The target is a NIPSNAP family containing protein from Pseudomonas.

Target sequence: MITCHVRYVIDPYQISAFESYSRQWIEVVTRMGGEHHGYFLPAEGANNIAYCLFSFPSLADYENYRRKAEQDPECVELITQATEQRFIVSYERSFLRPVLE

Starting minibinder sequence: SEAEADAGLSPEEKKAAKAQRKKNMPIYFKLGLRLIKALFAQGHGSELGPYTPEELAAKFKESMKNMDDFAELIAKILRVARDHY

A model of the two together, with the target as the first chain:
Amino acid sequence: MITCHVRYVIDPYQISAFESYSRQWIEVVTRMGGEHHGYFLPAEGANNIAYCLFSFPSLADYENYRRKAEQDPECVELITQATEQRFIVSYERSFLRPVLE
Amino acid sequence: SEAEADAGLSPEEKKAAKAQRKKNMPIYFKLGLRLIKALFAQGHGSELGPYTPEELAAKFKESMKNMDDFAELIAKILRVARDHY
């Protein structure tokens, strides 16, 4: 099991766009064989930091997911919207070993 | 390439995947043009090669004649876009 963690710096004036984007990626990851643990948007403290966590059985399965996403019109539309609207300023992606018990 | 994308698929699955990519080609072309425009406006155009926006759009349109050329070019555009996400 490998967990992908992403820390986003987002545009605080475009939180609704990022939330819509997040809901769609939860669905995409799930139908592509991942387990999505959720997106976590600003509530208290910093107004421009968000996180997401999702898991695959292995890094190989994660790489297969990446390749499937490149061939999926819904994913390409999501990437296009994010690129055009610029609601994601930057991100940091990490791959972690989960400890769940 | 198509071969890399379809690794581990049965012959029936490979045929279905190829047919679906062909159906999606017009969709990817429209999205790719939007991505090219956005990446140039943001100063990332040089990451796509030594082309003007117009040259790259023409190259992208011409690549539709060959599914492997098209797939390679759309994948390159997506990698540049995804490197910012």
């Amino acid at each position: 099991m490998i967990t992908c963690h992403v820390r986003y710096v987002i545009d605080p004036y475009q939180i609704s766009a990022f939330e819509s984007y997040s809901r769609q990626w939860i669905e995409v990851v799930t139908r592509m064989g991942g387990e999505h643990h959720g997106y976590f948007l600003p509530a208290e403290g910093a107004n421009n930091i968000a996180y997401c966590l999702f898991s695959f059985p292995s890094l190989a399965d994660y790489e297969n997911y990446r390749r499937k996403a490149e061939q999926d019109p819904e994913c390409v539309e999501l990437i296009t919207q994010a690129t055009e609207q610029r609601f994601i300023v930057s991100y940091e992606r990490s791959f972690l070993r989960p400890v769940l018990e | 390439s198509e071969a890399e994308a379809d690794a581990g698929l049965s012959p029936e699955e490979k045929k279905a995947a190829k047919a679906q990519r062909k159906k999606n080609m017009p969709i990817y072309f429209k999205l790719g043009l939007r991505l090219i425009k956005a990446l140039f406006a943001q100063g990332h155009g040089s990451e796509l090669g030594p082309y003007t926006p117009e040259e790259l759009a023409a190259k992208f349109k011409e690549s539709m004649k060959n599914m492997d050329d098209f797939a390679e070019l759309i994948a390159k555009i997506l990698r540049v876009a995804r490197d910012h996400y």

All structures and binding effects described here are computed, not measured.

## Variant 1: Leu31Gln + Ile74Asn

The starting design is the first reference. In binder helix 2, Leu31 lies against target Val76, Glu77 and Thr80, while Ile74 in binder helix 5 makes no consistent contact. With Leu31Gln + Ile74Asn, predicted binding rises, and this variant becomes the reference.

Gln31 still touches target Val76 and adds hydrogen bonds to Glu77 and the Pro73 backbone. Asn74 makes no steady contact, and binder Tyr28 loses a hydrogen bond to the target Asp72 backbone. The glutamine's bonds may explain the gain, but the pair does not separate the two substitutions.

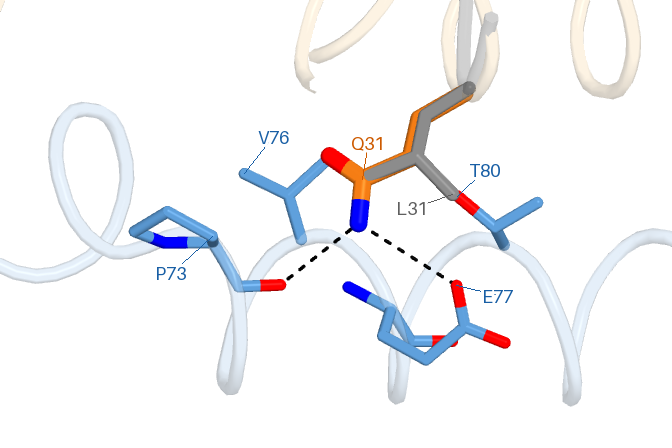
Leu31Gln beside target Pro73, Val76, Glu77 and Thr80, with the old side chain gray, the new one orange and target residues blue. Here and below, any dashes link polar atoms that lie close in one sampled model; the discussion ignores those that don't recur across predictions.

## Variant 2: Gln31Val

Gln31Val removes the amide that bonds to target Pro73 and Glu77. What this does in the model is reduce binding sharply, so Gln31 stays.

Valine touches target Val76 and Thr80, but its side chain cannot form hydrogen bonds. Nonpolar contact alone appears to be a poor exchange for them.

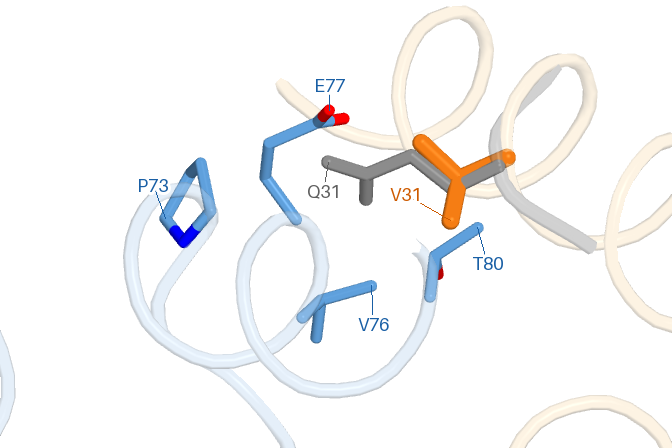
Gln31Val beside target Pro73, Val76, Glu77 and Thr80.

## Variant 3: Leu35Ile

Leu35, in binder helix 2, rests on target Thr80 and Thr83. The predicted effect of Leu35Ile on binding is neutral, and the reference keeps leucine.

Isoleucine touches only Thr80, while binder Tyr28 gains contact with target Val76. The site seems to tolerate this small change in hydrophobic shape.

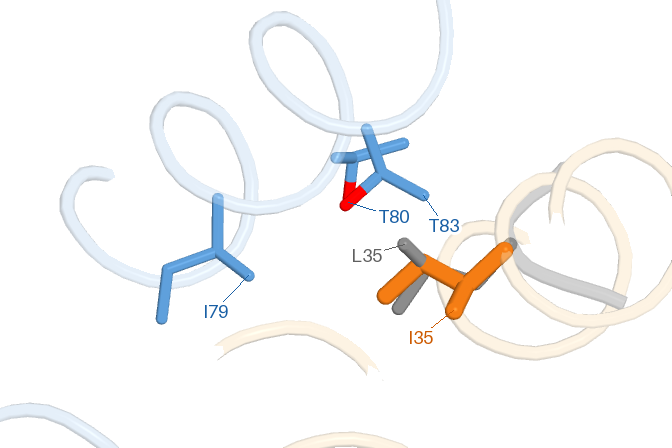
Leu35Ile with target Ile79, Thr80 and Thr83.

## Variant 4: Gln31Glu

Gln31Glu puts a carboxylate in place of the amide bonded to target Pro73 and Glu77. Modelled binding drops steeply, and the reference stands.

Glu31 reaches target Val76 and Glu77, but both hydrogen bonds are gone, and binder Asn24 loses contact with target Pro73. Glutamate has nearly the shape of glutamine, so chemistry is the likely cause: a charged carboxylate cannot donate hydrogen bonds, and it repels the nearby Glu77.

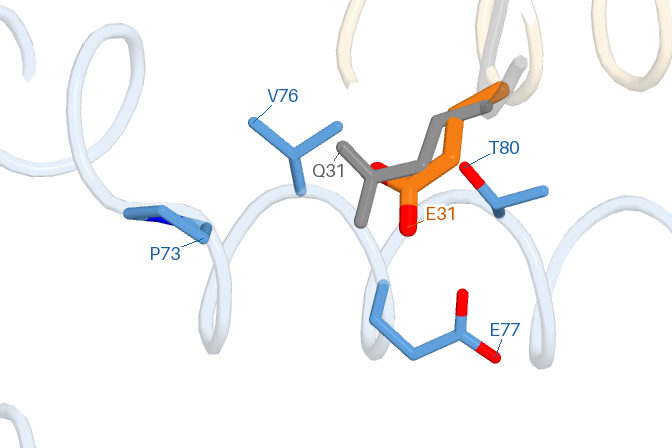
Gln31Glu near target Pro73, Val76, Glu77 and Thr80.

## Variant 5: Arg34Lys

Arg34, in binder helix 2, forms salt bridges with target Glu77 and Glu84 and lies across Thr80. What Arg34Lys is predicted to do is weaken binding greatly, so arginine is retained.

Lysine touches target Thr80 and Glu84 but forms neither bridge. Elsewhere, binder Gln31 loses its bond to target Pro73, and target Glu70 switches its salt bridge from binder Arg82 to Arg79. Positive charge alone seems insufficient: spanning both glutamates probably takes arginine's length and broad guanidinium group.

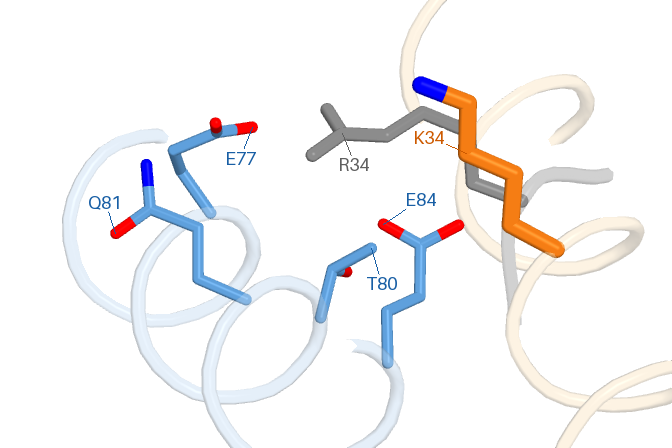
Arg34Lys with target Glu77, Thr80, Gln81 and Glu84.

## Variant 6: Glu4Trp + Ala38Val

Glu4 in binder helix 1 only grazes target Arg67, and Ala38 in binder helix 2 sits against target Thr83 and Glu84. The computed effect of Glu4Trp + Ala38Val on binding is negative, and neither is kept.

Trp4 meets target Gln71, while Val38 keeps alanine's partners. Binder Arg21 and Leu39 lose contact with target Gln71 and Thr83, respectively. Either larger side chain could be disturbing its neighbours, and the loss cannot be assigned to one.

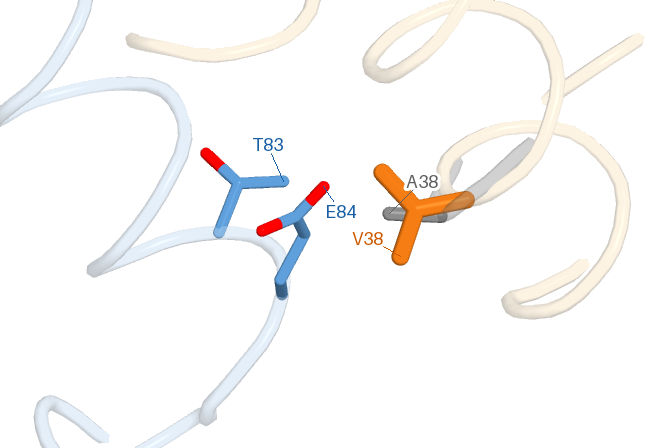
Ala38Val beside target Thr83 and Glu84.

## Variant 7: Arg34Ser

Arg34Ser places a short, neutral side chain where arginine bridges target Glu77 and Glu84. Predicted binding falls heavily, and the reference is unchanged.

The binder can no longer be placed reliably on the target, so there are no new contacts to interpret. Loss of both salt bridges is a plausible cause.

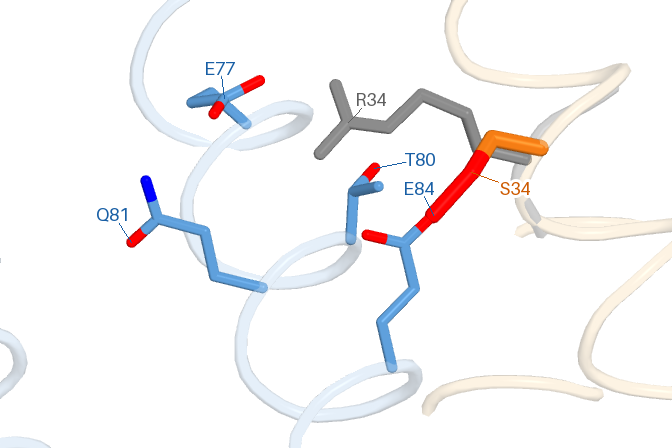
Arg34Ser with target Glu77, Thr80, Gln81 and Glu84.

## Variant 8: Ala81Asn

Ala81, in binder helix 5, scarcely reaches target Ile79 and Thr83. What Ala81Asn does is leave predicted binding about where it was, so alanine stays.

Asparagine forms a hydrogen bond to target Thr83, but binder Leu39 loses that same partner and binder Arg82 parts from target Ile79. The gain and the losses may cancel.

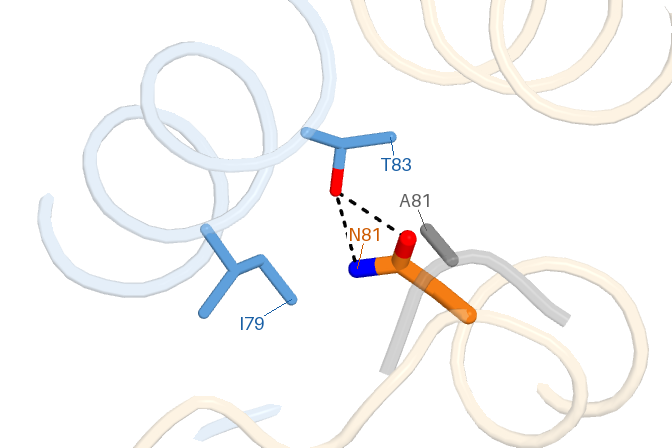
Ala81Asn near target Ile79 and Thr83.

## Variant 9: Tyr85Met

Tyr85, in the loop that ends the binder, touches target Ala82 in the reference. The effect of Tyr85Met on modelled binding is positive, and this variant becomes the reference.

Methionine keeps that contact and adds target Tyr21, Ile79 and Ile88. A slender, flexible side chain probably settles among these residues more easily than a rigid aromatic ring.

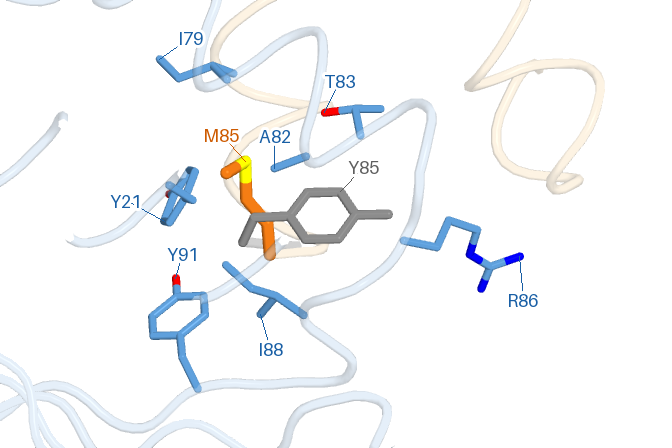
Tyr85Met among target residues including Tyr21, Ile79, Ala82 and Ile88.

## Variant 10: Gln42Lys

Gln42, in binder helix 2, hydrogen-bonds to the backbone of target Thr83 and leans on target Arg86. With Gln42Lys, binding drops according to the model, and glutamine is kept.

Lysine still touches Arg86 but loses the hydrogen bond and brings two positive charges together. Both changes are likely to contribute.

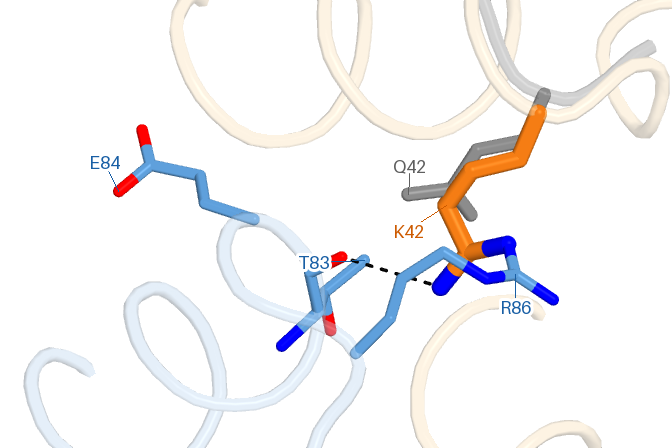
Gln42Lys beside target Thr83, Glu84 and Arg86.

## Variant 11: Glu4Asp

Glu4Asp shortens the acidic binder side chain that just brushes target Arg67. What it does to predicted binding is very little, and the reference keeps Glu4.

Aspartate contacts Arg67 and forms a salt bridge with it. Such a pair at the margin of an interface may gain little over leaving both charges in water.

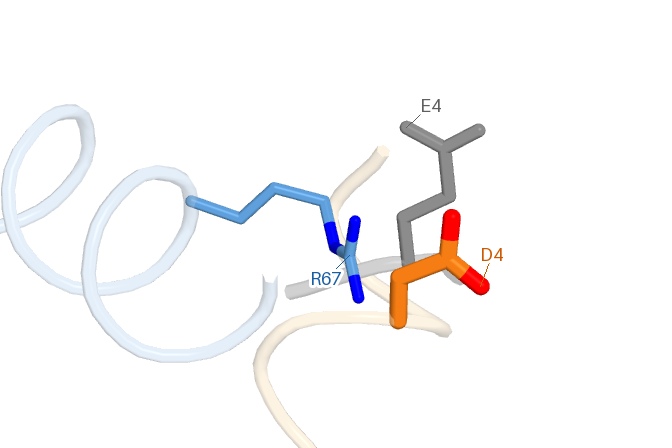
Glu4Asp near target Arg67, with the old binder superimposed on the new pose.

## Variant 12: Leu35His + Gln42Asp

Binder Leu35 covers target Thr80 and Thr83, while binder Gln42 engages the target's Thr83 backbone and Arg86. The predicted effect of Leu35His + Gln42Asp on binding is strongly negative, and both are discarded.

No dependable model of the complex emerges, so contacts cannot explain the result. Histidine may be too polar for leucine's place, and aspartate cannot donate glutamine's hydrogen bond, but their separate effects are unknown.

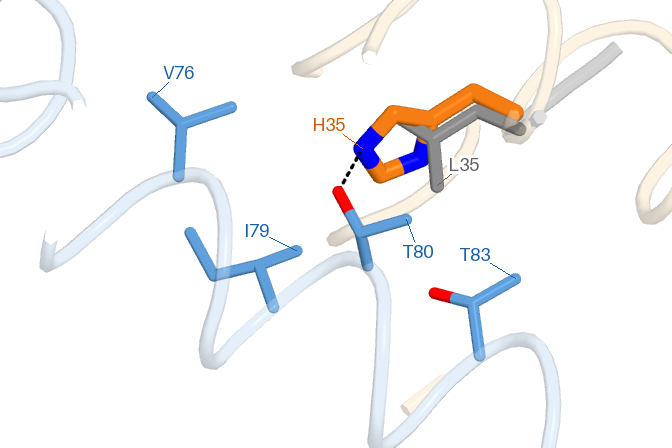
Leu35His with target Val76, Ile79, Thr80 and Thr83.

## Variant 13: Tyr28Leu

Tyr28, in binder helix 2, lies against target Gln71 and Pro73 and hydrogen-bonds to the Gln71 backbone. With Tyr28Leu, computed binding rises greatly, and this variant becomes the reference.

Leucine contacts target Gln71, Pro73 and Val76. Binder Asn24 takes over the bond to the Gln71 backbone, although binder Arg21 loses touch with that residue. Binder Asn74 now bonds to the target Glu70 backbone, and binder Leu78 reaches target Ile79. The smaller side chain seems to let both binder helices seat more snugly.

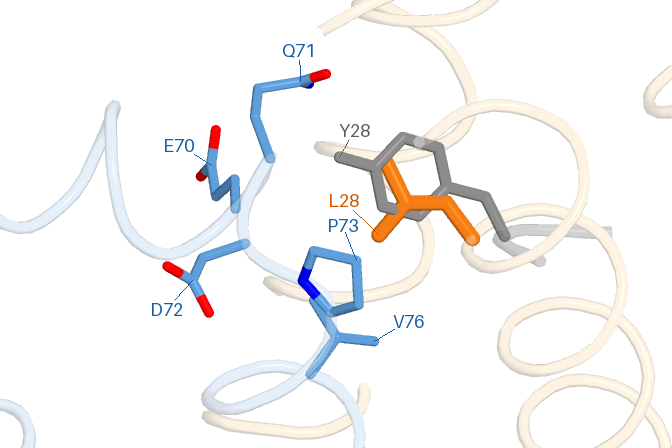
Tyr28Leu among target Glu70, Gln71, Asp72, Pro73 and Val76.

## Variant 14: Leu39Ala + Met85Leu

Leu39 in binder helix 2 touches target Thr83, and binder Met85 meets target Tyr21, Ile79, Ala82 and Ile88. What Leu39Ala + Met85Leu does is leave modelled binding essentially unchanged, so the reference stands.

Ala39 has no lasting contact. Leu85 keeps all of methionine's partners except Tyr21, and its backbone bonds to target Arg93, while the backbone of binder Asp83 bonds to target Tyr91. Either the lost contacts matter little or the new bonds offset them.

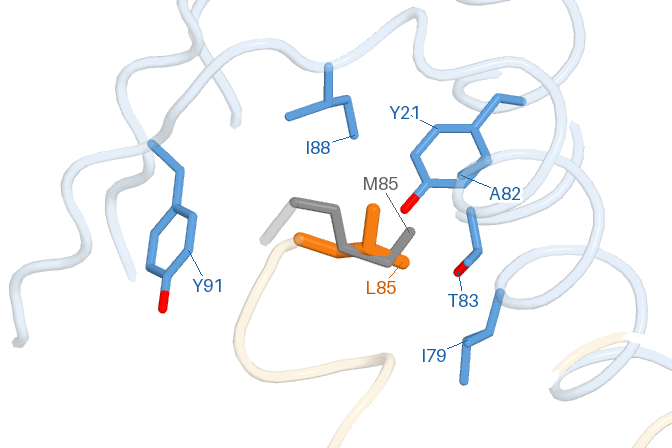
Met85Leu among target residues including Tyr21, Ile79, Ala82 and Ile88.

## Variant 15: Leu78Ala

Leu78, in binder helix 5, contacts target Glu70, Val76 and Ile79. The expected effect of Leu78Ala on binding is neutral, and leucine remains.

Alanine retains only Glu70, and contacts shift elsewhere. Binder Leu35 reaches target Ile79, and target Gln71 bonds to the backbone of binder Ala71 while losing its bond to binder Asn24. Such rearrangement may compensate for the missing bulk.

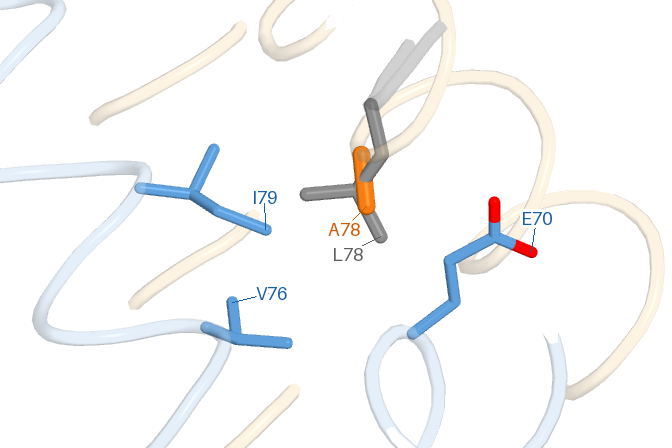
Leu78Ala beside target Glu70, Val76 and Ile79.

## Variant 16: Ala75Ser

Ala75, in binder helix 5, makes only glancing contact with target Glu70. With Ala75Ser, predicted binding holds steady, and the substitution is not carried forward.

Serine forms a hydrogen bond to Glu70. That bond probably does little more than replace those both groups would make with water.

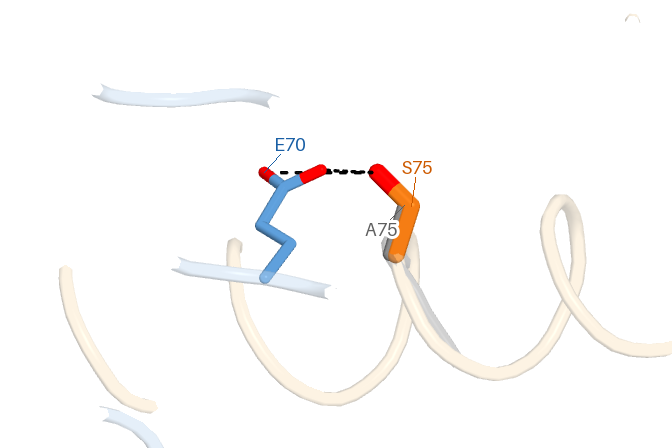
Ala75Ser next to target Glu70.

## Variant 17: Arg34Asn

Arg34Asn puts a short amide in place of the arginine that spans target Glu77, Thr80 and Glu84. What this does is cut predicted binding severely, so Arg34 stays.

Asparagine hardly reaches Thr80 and Glu84, both salt bridges disappear, and binder Ala38 and Leu39 lose target contacts too. As with lysine and serine, the result suggests that this position needs arginine's combination of charge and reach.

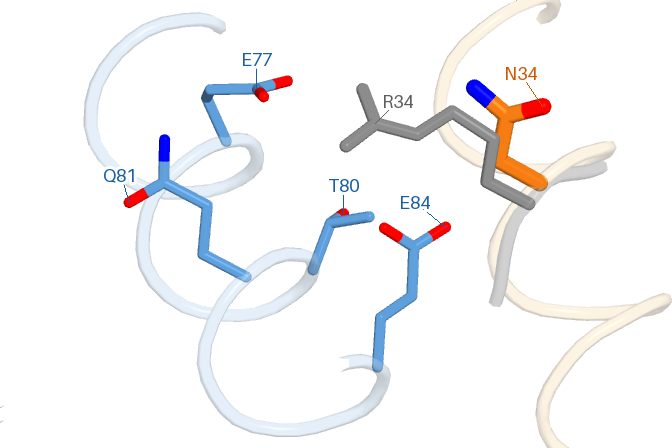
Arg34Asn with target Glu77, Thr80, Gln81 and Glu84.

## Variant 18: Met85Gln

Met85Gln introduces a polar side chain of similar length where methionine meets target Tyr21, Ile79, Ala82 and Ile88. Its computed effect on binding is neutral, and methionine is retained.

Glutamine touches target Ile79 and Ile88 and hydrogen-bonds to Thr83 and the Ile79 backbone. Methionine, leucine and glutamine all reach both isoleucines, which suggests that fit matters more here than strict hydrophobicity or contact with Tyr21.

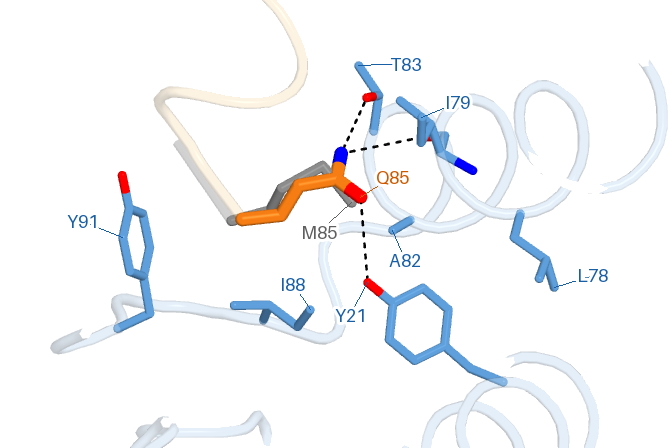
Met85Gln among target residues including Tyr21, Ile79, Thr83 and Ile88.

## The final design and the target's preferences

The best design is variant 13, which carries Tyr28Leu + Leu31Gln + Ile74Asn + Tyr85Met. It is predicted to bind far better than the starting design, and its interface is modelled with confidence.

Final sequence: SEAEADAGLSPEEKKAAKAQRKKNMPILFKQGLRLIKALFAQGHGSELGPYTPEELAAKFKESMKNMDDFAELNAKILRVARDHM

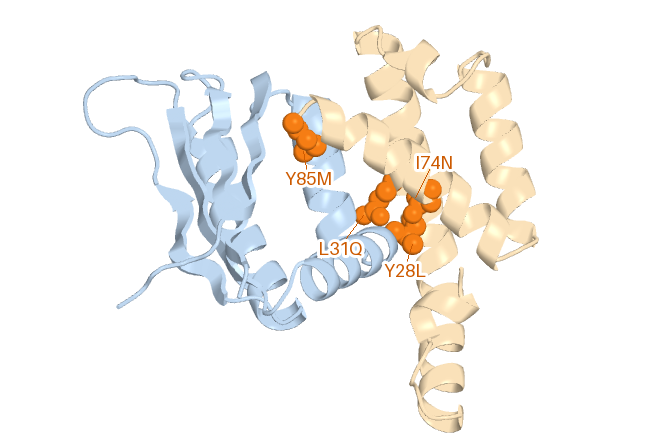
The whole final complex, with the target pale blue, the binder pale orange and the side chains that differ from the start as orange spheres.

The predictions favor an interface carried mainly by binder helix 2, lying along the target from Gln71 to Arg86. They prefer leucine to tyrosine at binder position 28, against target Pro73 and Val76. At position 31 they favor glutamine, which can donate hydrogen bonds to target Pro73 and Glu77, and at 34 arginine, which bridges target Glu77 and Glu84. Leucine or isoleucine suits position 35, over target Thr80, and glutamine suits 42, at the target Thr83 backbone. At binder position 85, they favor a flexible, nonaromatic side chain that reaches target Ile79 and Ile88.

Binder helix 5 appears more forgiving: alanine is tolerated at 78, and added hydrogen bonds at 75 and 81 bring no predicted gain. The predictions argue against replacing binder Arg34, even with lysine, against valine or glutamate at 31, and against lysine at 42, beside target Arg86. They also disfavor Glu4Trp + Ala38Val and Leu35His + Gln42Asp, although these can be judged only as pairs.